Reading the interface of a minibinder for a HicB-like antitoxin

The target is a protein containing a HicB-like antitoxin domain, and the starting design is a 64-residue minibinder. All structures and binding changes described here are computational predictions, not experimental observations.

Target sequence: MIKDKTYYLAIDYDIITHQVNEADGGGYLAYYSDIEGVIGDGDTQAQAIKQVKSAFNCYLEVALANQDKIFEPENLTKCKKINISMPVGKIKNLDIYAKRLGTSRSGLLTMLSDKLLNGDITFAQKNKGL

Starting design: EDYENNIIVIVGGKHFVMSKGVWKRLKKRLNDPDIDLREFEKDGFRYVKLDDDDEEVLRKFIRR

Predicted complex (target, then binder):
């Protein structure tokens, strides 16, 4: 998939605003929580948001032209490391089974999670709703 | 387009993009009386290249 300017403009990035005290010139600054180095300002929050969106437009053109990394917000497709605790014997057997499938422990757990969430795997309930 | 309202700041091989108002605020912290002479235009964009010594000032300013 080629990620172009249209792709990034469709992402719902979080914009953060800060009120600036009068000693520093007052008004508001705006920036993206996921993008370093794109900043706008204004006399109101709305104006600062407008200016940072303008800066983001320019940033995308420059970053794409220079093949710079463009960060995306954390989303459901992003992987995180998690710590889990399981009986050692079960971990060992999961690793053996994952190897047979040509995947990792995390890959196997992801596959199982997908099957559970899409309904391919279910658990019997002992009581109605209990 | 909003190209005239923004400036691209280059330091440490990275591009930072900010509105003219933000740039004015940053200039006050840089203490460089000749900074305006280092601005240039390329392909419709306004640029300024900062000395590597100014990278820390920029990063503290943008809170990253």
């Amino acid at each position: 998939m080629i990620k172009d300017k249209t792709y990034y403009l469709a992402i719902d990035y979080d914009i953060i605003t800060h009120q600036v005290n009068e000693a520093d010139g007052g008004g508001y600054l705006a920036y993206y929580s996921d993008i370093e180095g794109v900043i706008g300002d204004g006399d109101t929050q709305a104006q600062a948001i407008k200016q940072v969106k303008s800066a983001f437009n320019c940033y995308l053109e420059v970053a794409l032209a220079n093949q710079d990394k463009i960060f995306e917000p954390e989303n459901l497709t992003k992987c995180k490391k998690i710590n889990i605790s399981m009986p050692v014997g079960k971990i060992k057997n999961l690793d053996i089974y994952a190897k047979r499938l040509g995947t990792s422990r995390s890959g196997l757990l992801t596959m199982l999670s997908d099957k559970l969430l899409n309904g391919d795997i279910t658990f019997a309930q002992k009581n109605k709703g209990l | 387009e909003d190209y005239e309202n923004n400036i691209i700041v280059i330091v440490g091989g990275k591009h930072f993009v900010m509105s003219k108002g933000v740039w004015k605020r940053l200039k006050k912290r840089l203490n460089d009386p000749d900074i305006d002479l280092r601005e240039f235009e390329k392909d419709g964009f306004r640029y300024v290249k900062l000395d590597d010594d100014d990278e820390e000032v920029l990063r503290k300013f943008i809170r990253r």

The binder's second strand pairs with the target backbone, Val17 and Ser19 hydrogen bonding along target Gly37 to Asp41. Binder Tyr3, Asn6, Ile8 and Phe45 lean on a target helix bearing Ser54, Cys58 and Val62. Binder Arg25, Arg29 and Arg59 form salt bridges with target Asp41, Asp24 and Glu36, respectively. This design is the first running best, and swaps carry forward only when a mutant outranks the running best.

Problem: Binder Asp2 hydrogen bonds to target Ser54, while Met18 grazes target Ile39. What do Asp2Asn and Met18Leu do?

Solution: The mutant ranks about the same. Leu18 rests against target Ile39, but Asn2 loses the hydrogen bond, so gain and loss may cancel.

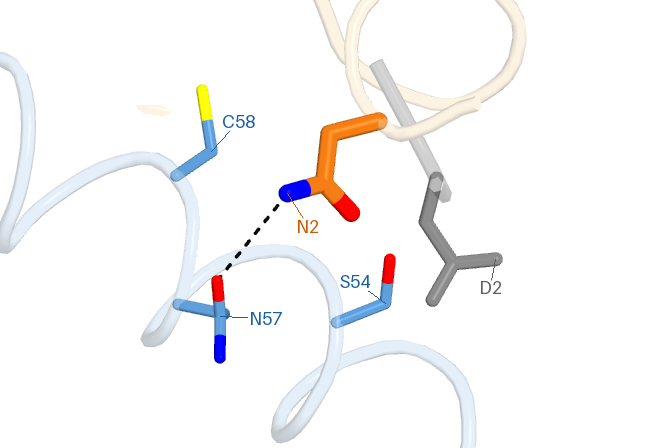
Asp2Asn, with the old side chain gray, the new one orange, and target Ser54, Asn57 and Cys58 blue. Throughout, dashed lines are the polar contacts of just the one model drawn; the text counts only contacts that most of the models share.

Problem: Binder Phe16 lies against target Glu36 and Gly37, and terminal Arg64 has no lasting partner. How do Phe16Tyr and Arg64Gln fare?

Solution: Predicted binding hardly moves. Tyr16 keeps only target Gly37 and Gln64 stays free, suggesting that the added hydroxyl offers little.

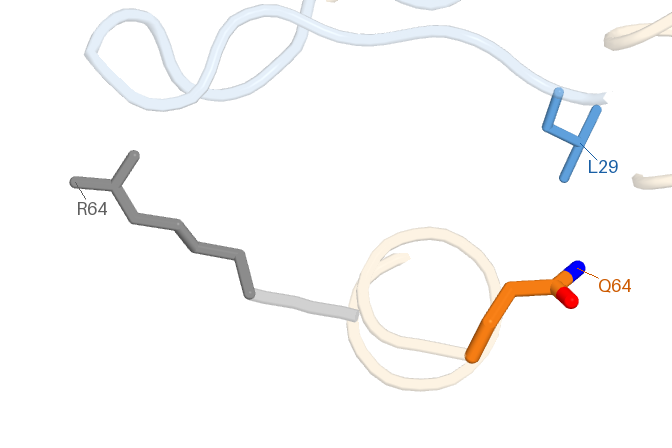
Arg64Gln and target Leu29, with the old binder overlaid on the new pose.

Problem: Binder Ser19 hydrogen bonds to target Ile39 and Asp41. What happens with Ser19Thr, plus Arg64Gln at the free end?

Solution: The ranking holds level. Thr19 adds contact with target Gly40 and Gln51, and Gln64 reaches target His18. Threonine preserves serine's hydrogen bonds, probably because it too is small and carries a hydroxyl.

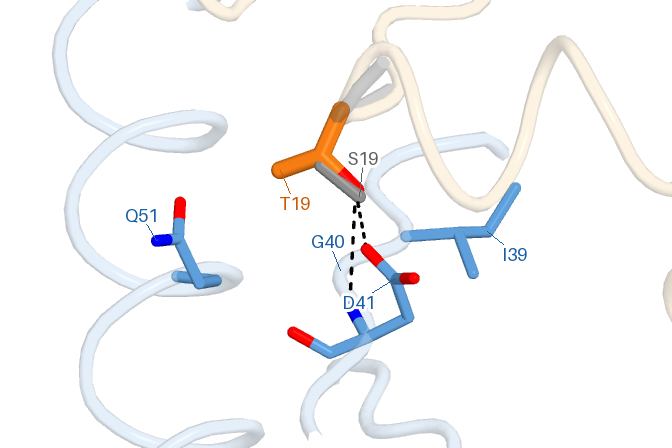
Ser19Thr with target Ile39, Gly40, Asp41 and Gln51.

Problem: Binder Tyr3, in a loop, touches target Cys58 and hydrogen bonds to target Glu61, while Arg64 is unengaged. What about Tyr3Ile with Arg64Tyr?

Solution: The pair is computed to be roughly neutral. Ile3 loses the hydrogen bond, perhaps offset by Tyr64 meeting target Tyr31.

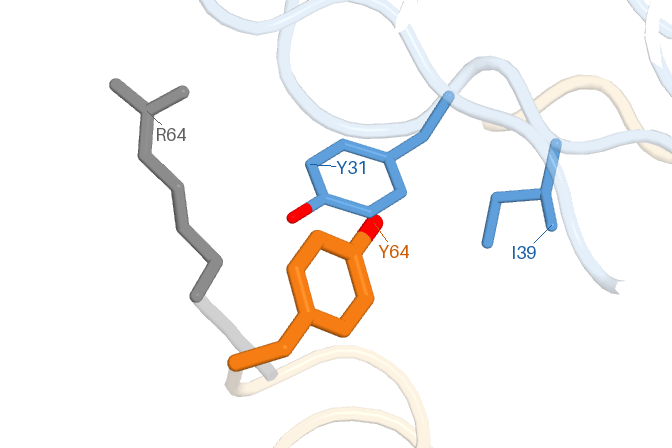
Arg64Tyr near target Tyr31 and Ile39, with the old binder overlaid on the new pose.

Problem: Binder Ser19 bonds to target Asp41, and Ile62, in the second helix, contacts target Glu36 and Ile39. What follows from Ser19Arg and Ile62His?

Solution: They are predicted to destabilize the complex greatly. Arg19 keeps the strand pairing but abandons target Asp41 for Gln51 and Ser54, while His62 only skims the surface. Either loss could be responsible.

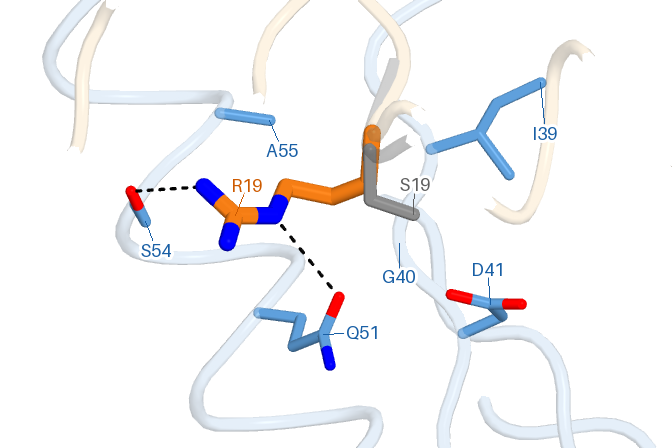
Ser19Arg with target Ile39, Asp41, Gln51 and Ser54.

Problem: Binder Asp2 bonds to target Ser54, and Ile8, on the first strand, touches target Val62. Do Asp2His and Ile8Met matter?

Solution: The ranking barely shifts. Both replacements retain those contacts, which likely explains the tolerance, and His2 also touches target Asn57.

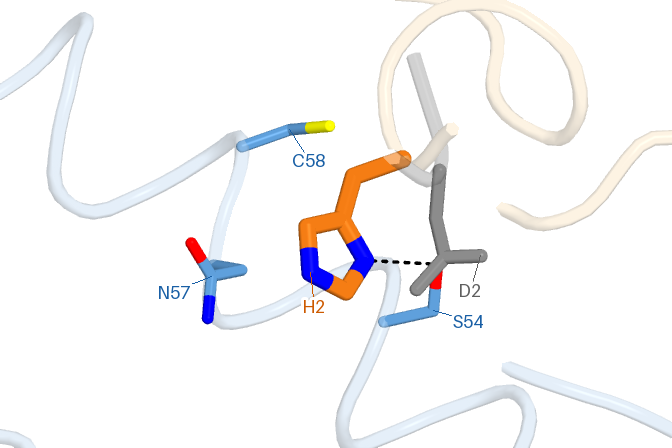
Asp2His with target Ser54, Asn57 and Cys58.

Problem: Binder Val17 nestles against target Ala55 and Tyr59, and Arg59 pairs with target Glu36. What do Val17Trp and Arg59Pro bring?

Solution: Predicted stability is about unchanged. Trp17 keeps the backbone bonds and spreads over target Val38, Cys58, Tyr59 and Val62, possibly compensating for the salt bridge that proline cannot make.

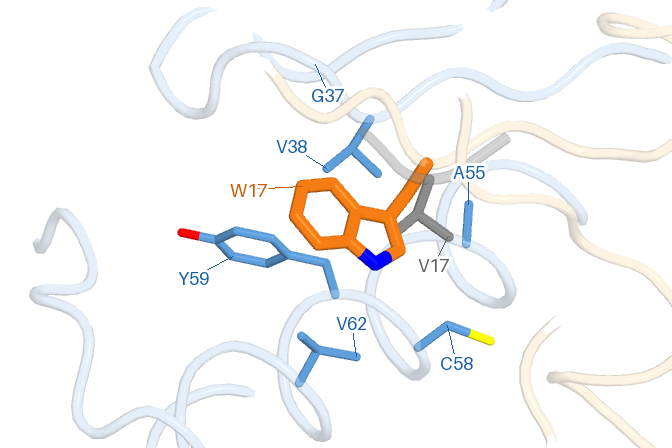
Val17Trp with target Val38, Cys58, Tyr59 and Val62.

Problem: Binder Gly21, in the first helix, brushes target Asp41, and Asp2 bonds to target Ser54. How do Asp2Asn and Gly21Tyr rank?

Solution: Far worse. Tyr21 presses on target Asp41, and binder Ser19 loses its bond to that residue's backbone. Since Asp2Asn was tolerated earlier, crowding by the ring is a plausible, though unisolated, cause.

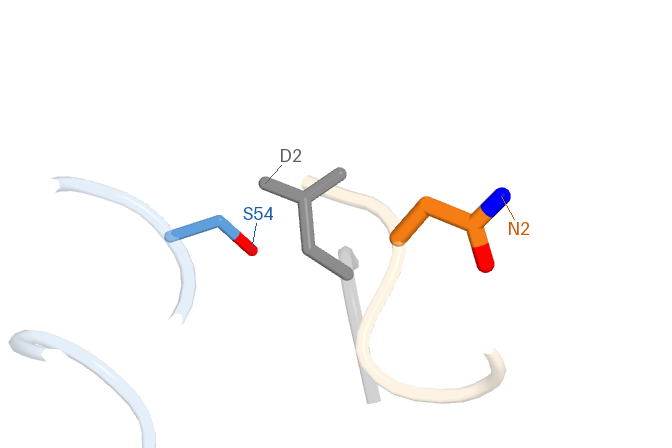
Asp2Asn with target Ser54.

Problem: Binder Tyr3 contacts target Cys58 and Glu61, while Met18 just reaches target Ile39. What comes of Tyr3Phe and Met18Ala?

Solution: This mutant is computed to be unfavorable. Phe3 lacks the hydroxyl for bonding to target Glu61, yet Ile3 lost that bond without penalty. Ala18 still grazes target Ile39, so the contacts leave the result unexplained.

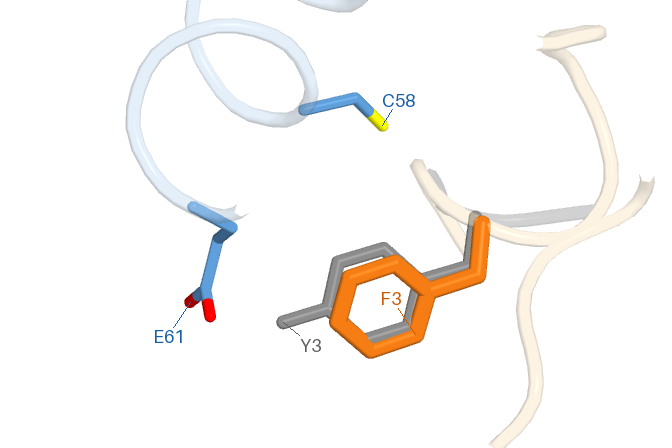
Tyr3Phe with target Cys58 and Glu61.

Problem: Binder Phe45, on the fourth strand, covers target Cys58 and Val62, and Arg63 has no regular partner. What about Phe45Leu and Arg63Asn?

Solution: The ranking is similar. Leu45 scarcely reaches the helix and Asn63 stays free, so the ring appears dispensable.

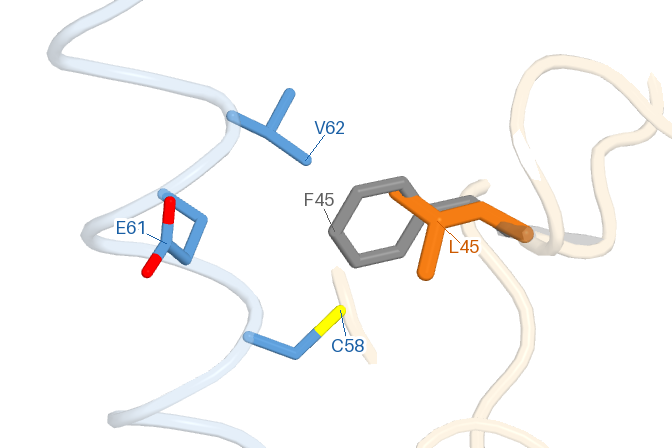
Phe45Leu with target Cys58, Glu61 and Val62.

Problem: Binder Phe16 and Ile62 both touch target Glu36. What happens with Phe16Ser and Ile62Val?

Solution: The swaps are computed to be about neutral. Both smaller residues contact target Gly37, and binder Phe61 now meets target Ile39, perhaps making up for the lost bulk.

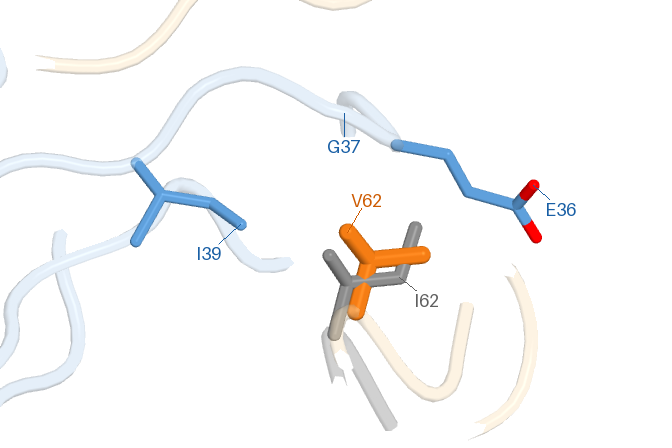
Ile62Val with target Glu36, Gly37 and Ile39.

Problem: Binder Asp2 and Asn6 hydrogen bond to target Ser54, with Asn6, on the first strand, also against target Ala55 and Cys58. What do Asp2Asn and Asn6Ile do?

Solution: They are predicted to improve binding, and both enter the running best. Asn2 disengages, while Ile6 sits on target Ser54, Ala55 and Cys58. This largely nonpolar patch plausibly prefers a hydrocarbon to an amide, though Asn6Ile is not tested alone.

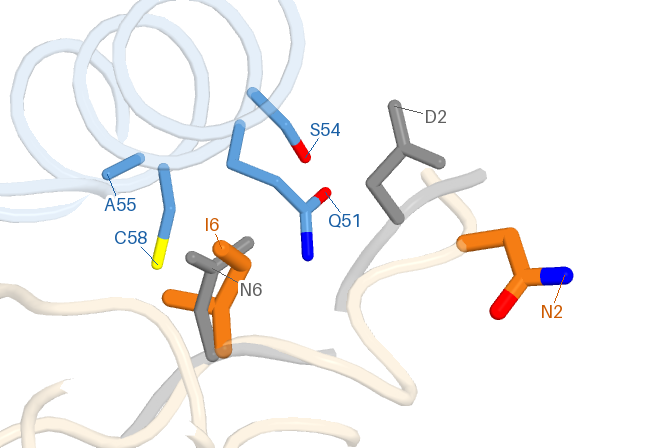
Asn6Ile and Asp2Asn with target Gln51, Ser54, Ala55 and Cys58.

Problem: In the binder's loops, Glu1 grazes target Glu61 and Gly12 makes no lasting contact. Do Glu1Ser and Gly12Pro change anything?

Solution: The mutant ranks alongside the new running best, probably because neither replacement engages the target.

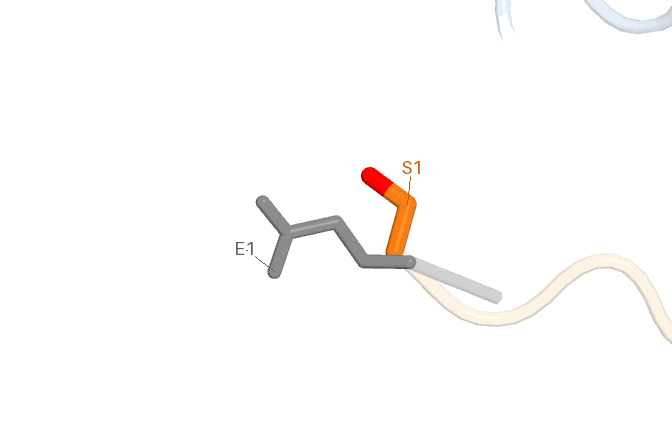
Glu1Ser, with no target residue near enough to draw.

Problem: Binder Ile6 sits on the target helix, and Val22, in the first helix, covers target Ile39, Gly40 and Asp41. How do Ile6His and Val22Tyr fare?

Solution: They are predicted to impair binding severely. His6 hydrogen bonds to target Ser54 and Ala55, and Tyr22 trades target Gly40 for Leu29. Burying a polar ring may cost more than those bonds repay, or tyrosine may fit poorly.

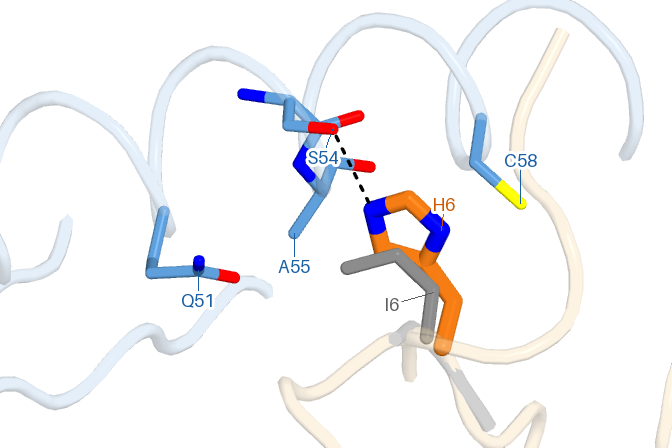
Ile6His with target Gln51, Ser54, Ala55 and Cys58.

Problem: Binder Ile6 touches target Ser54, Ala55 and Cys58, and Arg59 pairs with target Glu36. What about Ile6Tyr and Arg59Ala?

Solution: The pair is computed to be strongly unfavorable. Tyr6 bonds to target Gln51 and Ser54 but leaves Cys58, and Ala59 loses the salt bridge. Losing that bridge was tolerated before, which suggests a poor fit for the large polar ring.

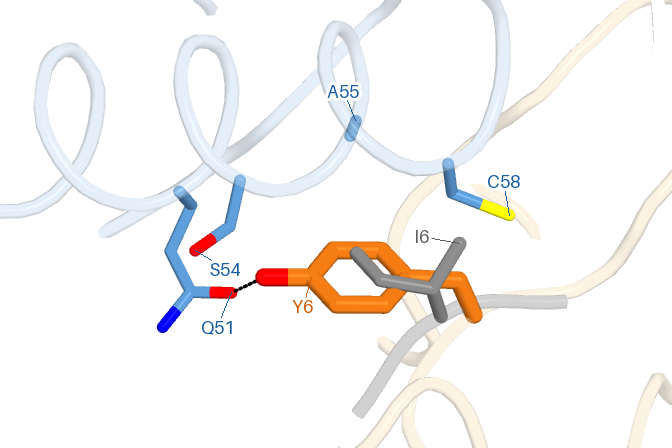
Ile6Tyr with target Gln51, Ser54, Ala55 and Cys58.

Problem: Binder Ser19 bonds to target Ile39 and Asp41, while Arg63 is free. What follows from Ser19Arg with Arg63Phe?

Solution: The mutant ranks worse, although Phe63 finds target Tyr31 and Glu36. Arg19 again leaves target Asp41, suggesting that arginine is too long to use that nearby opposite charge.

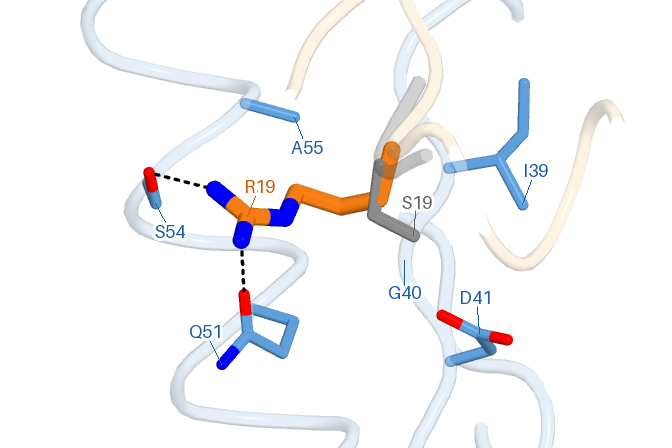
Ser19Arg with target Ile39, Asp41, Gln51 and Ser54.

Problem: In the running best, Phe16 touches target Gly37 and Arg64 touches target Glu36. What do Phe16Arg and Arg64Gln bring?

Solution: Predicted binding stays much the same. Gln64 makes only glancing contacts, and Arg16 keeps target Gly37, a contact seemingly indifferent to side chain type.

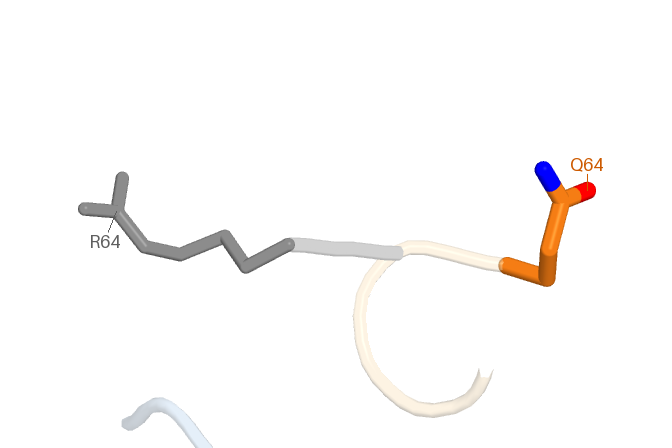
Arg64Gln, with the old binder overlaid on the new pose and no target residue near enough to draw.

Problem: Binder His15, on the second strand, touches target Val62, while Phe61, in the second helix, has no stable contact. How do His15Arg and Phe61Leu do?

Solution: They are predicted to stabilize the complex, and both join the running best. Arg15 lies along target Val62 and Asn66 and forms a salt bridge with target Asp68, while Leu61 brushes target Leu29. Arginine's reach and charge are a likely explanation, but the swaps are not separated.

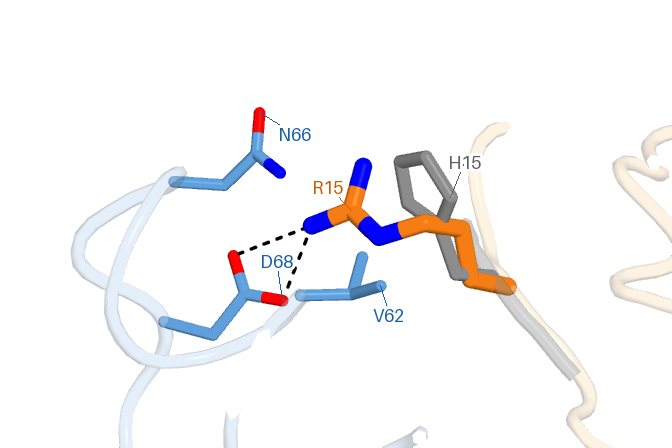
His15Arg with target Val62, Asn66 and Asp68.

The best design overall carries Asp2Asn, Asn6Ile, His15Arg and Phe61Leu. It ranks far better than the start, and its interface is predicted with confidence.

Final design: ENYENIIIVIVGGKRFVMSKGVWKRLKKRLNDPDIDLREFEKDGFRYVKLDDDDEEVLRKLIRR

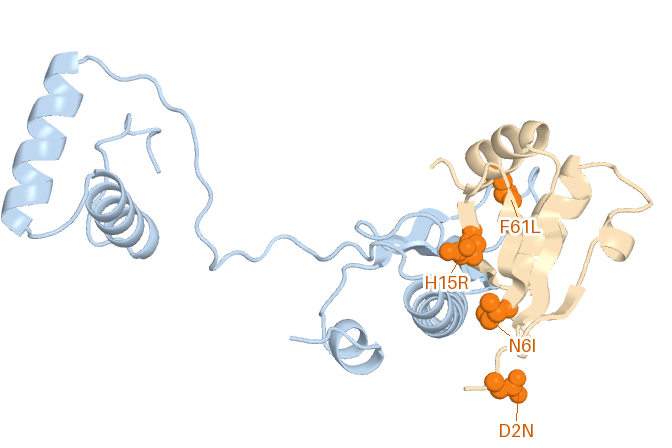
The final complex, with the target pale blue, the binder pale orange and the changed side chains as orange spheres.

The predictions favor a binder that pairs a strand with target Gly37 to Asp41 through positions 17 and 19. Position 17 accepts hydrophobic valine or tryptophan, while 19 suits a small hydroxyl residue that bonds to target Asp41. Around that strand, they favor a compact hydrophobe at 6 against target Ala55 and Cys58, and a long positive side chain at 15 reaching target Asp68. The best design also retains Val22 over target Ile39, and Arg25 and Arg29 facing target aspartates.

Because the swaps come in pairs, these preferences are inferences. Binder positions 16 and 64 appear permissive. The predictions argue against polar rings at 6, arginine at 19 and, more tentatively, bulky rings at 21 or 22 and the combination of Tyr3Phe with Met18Ala.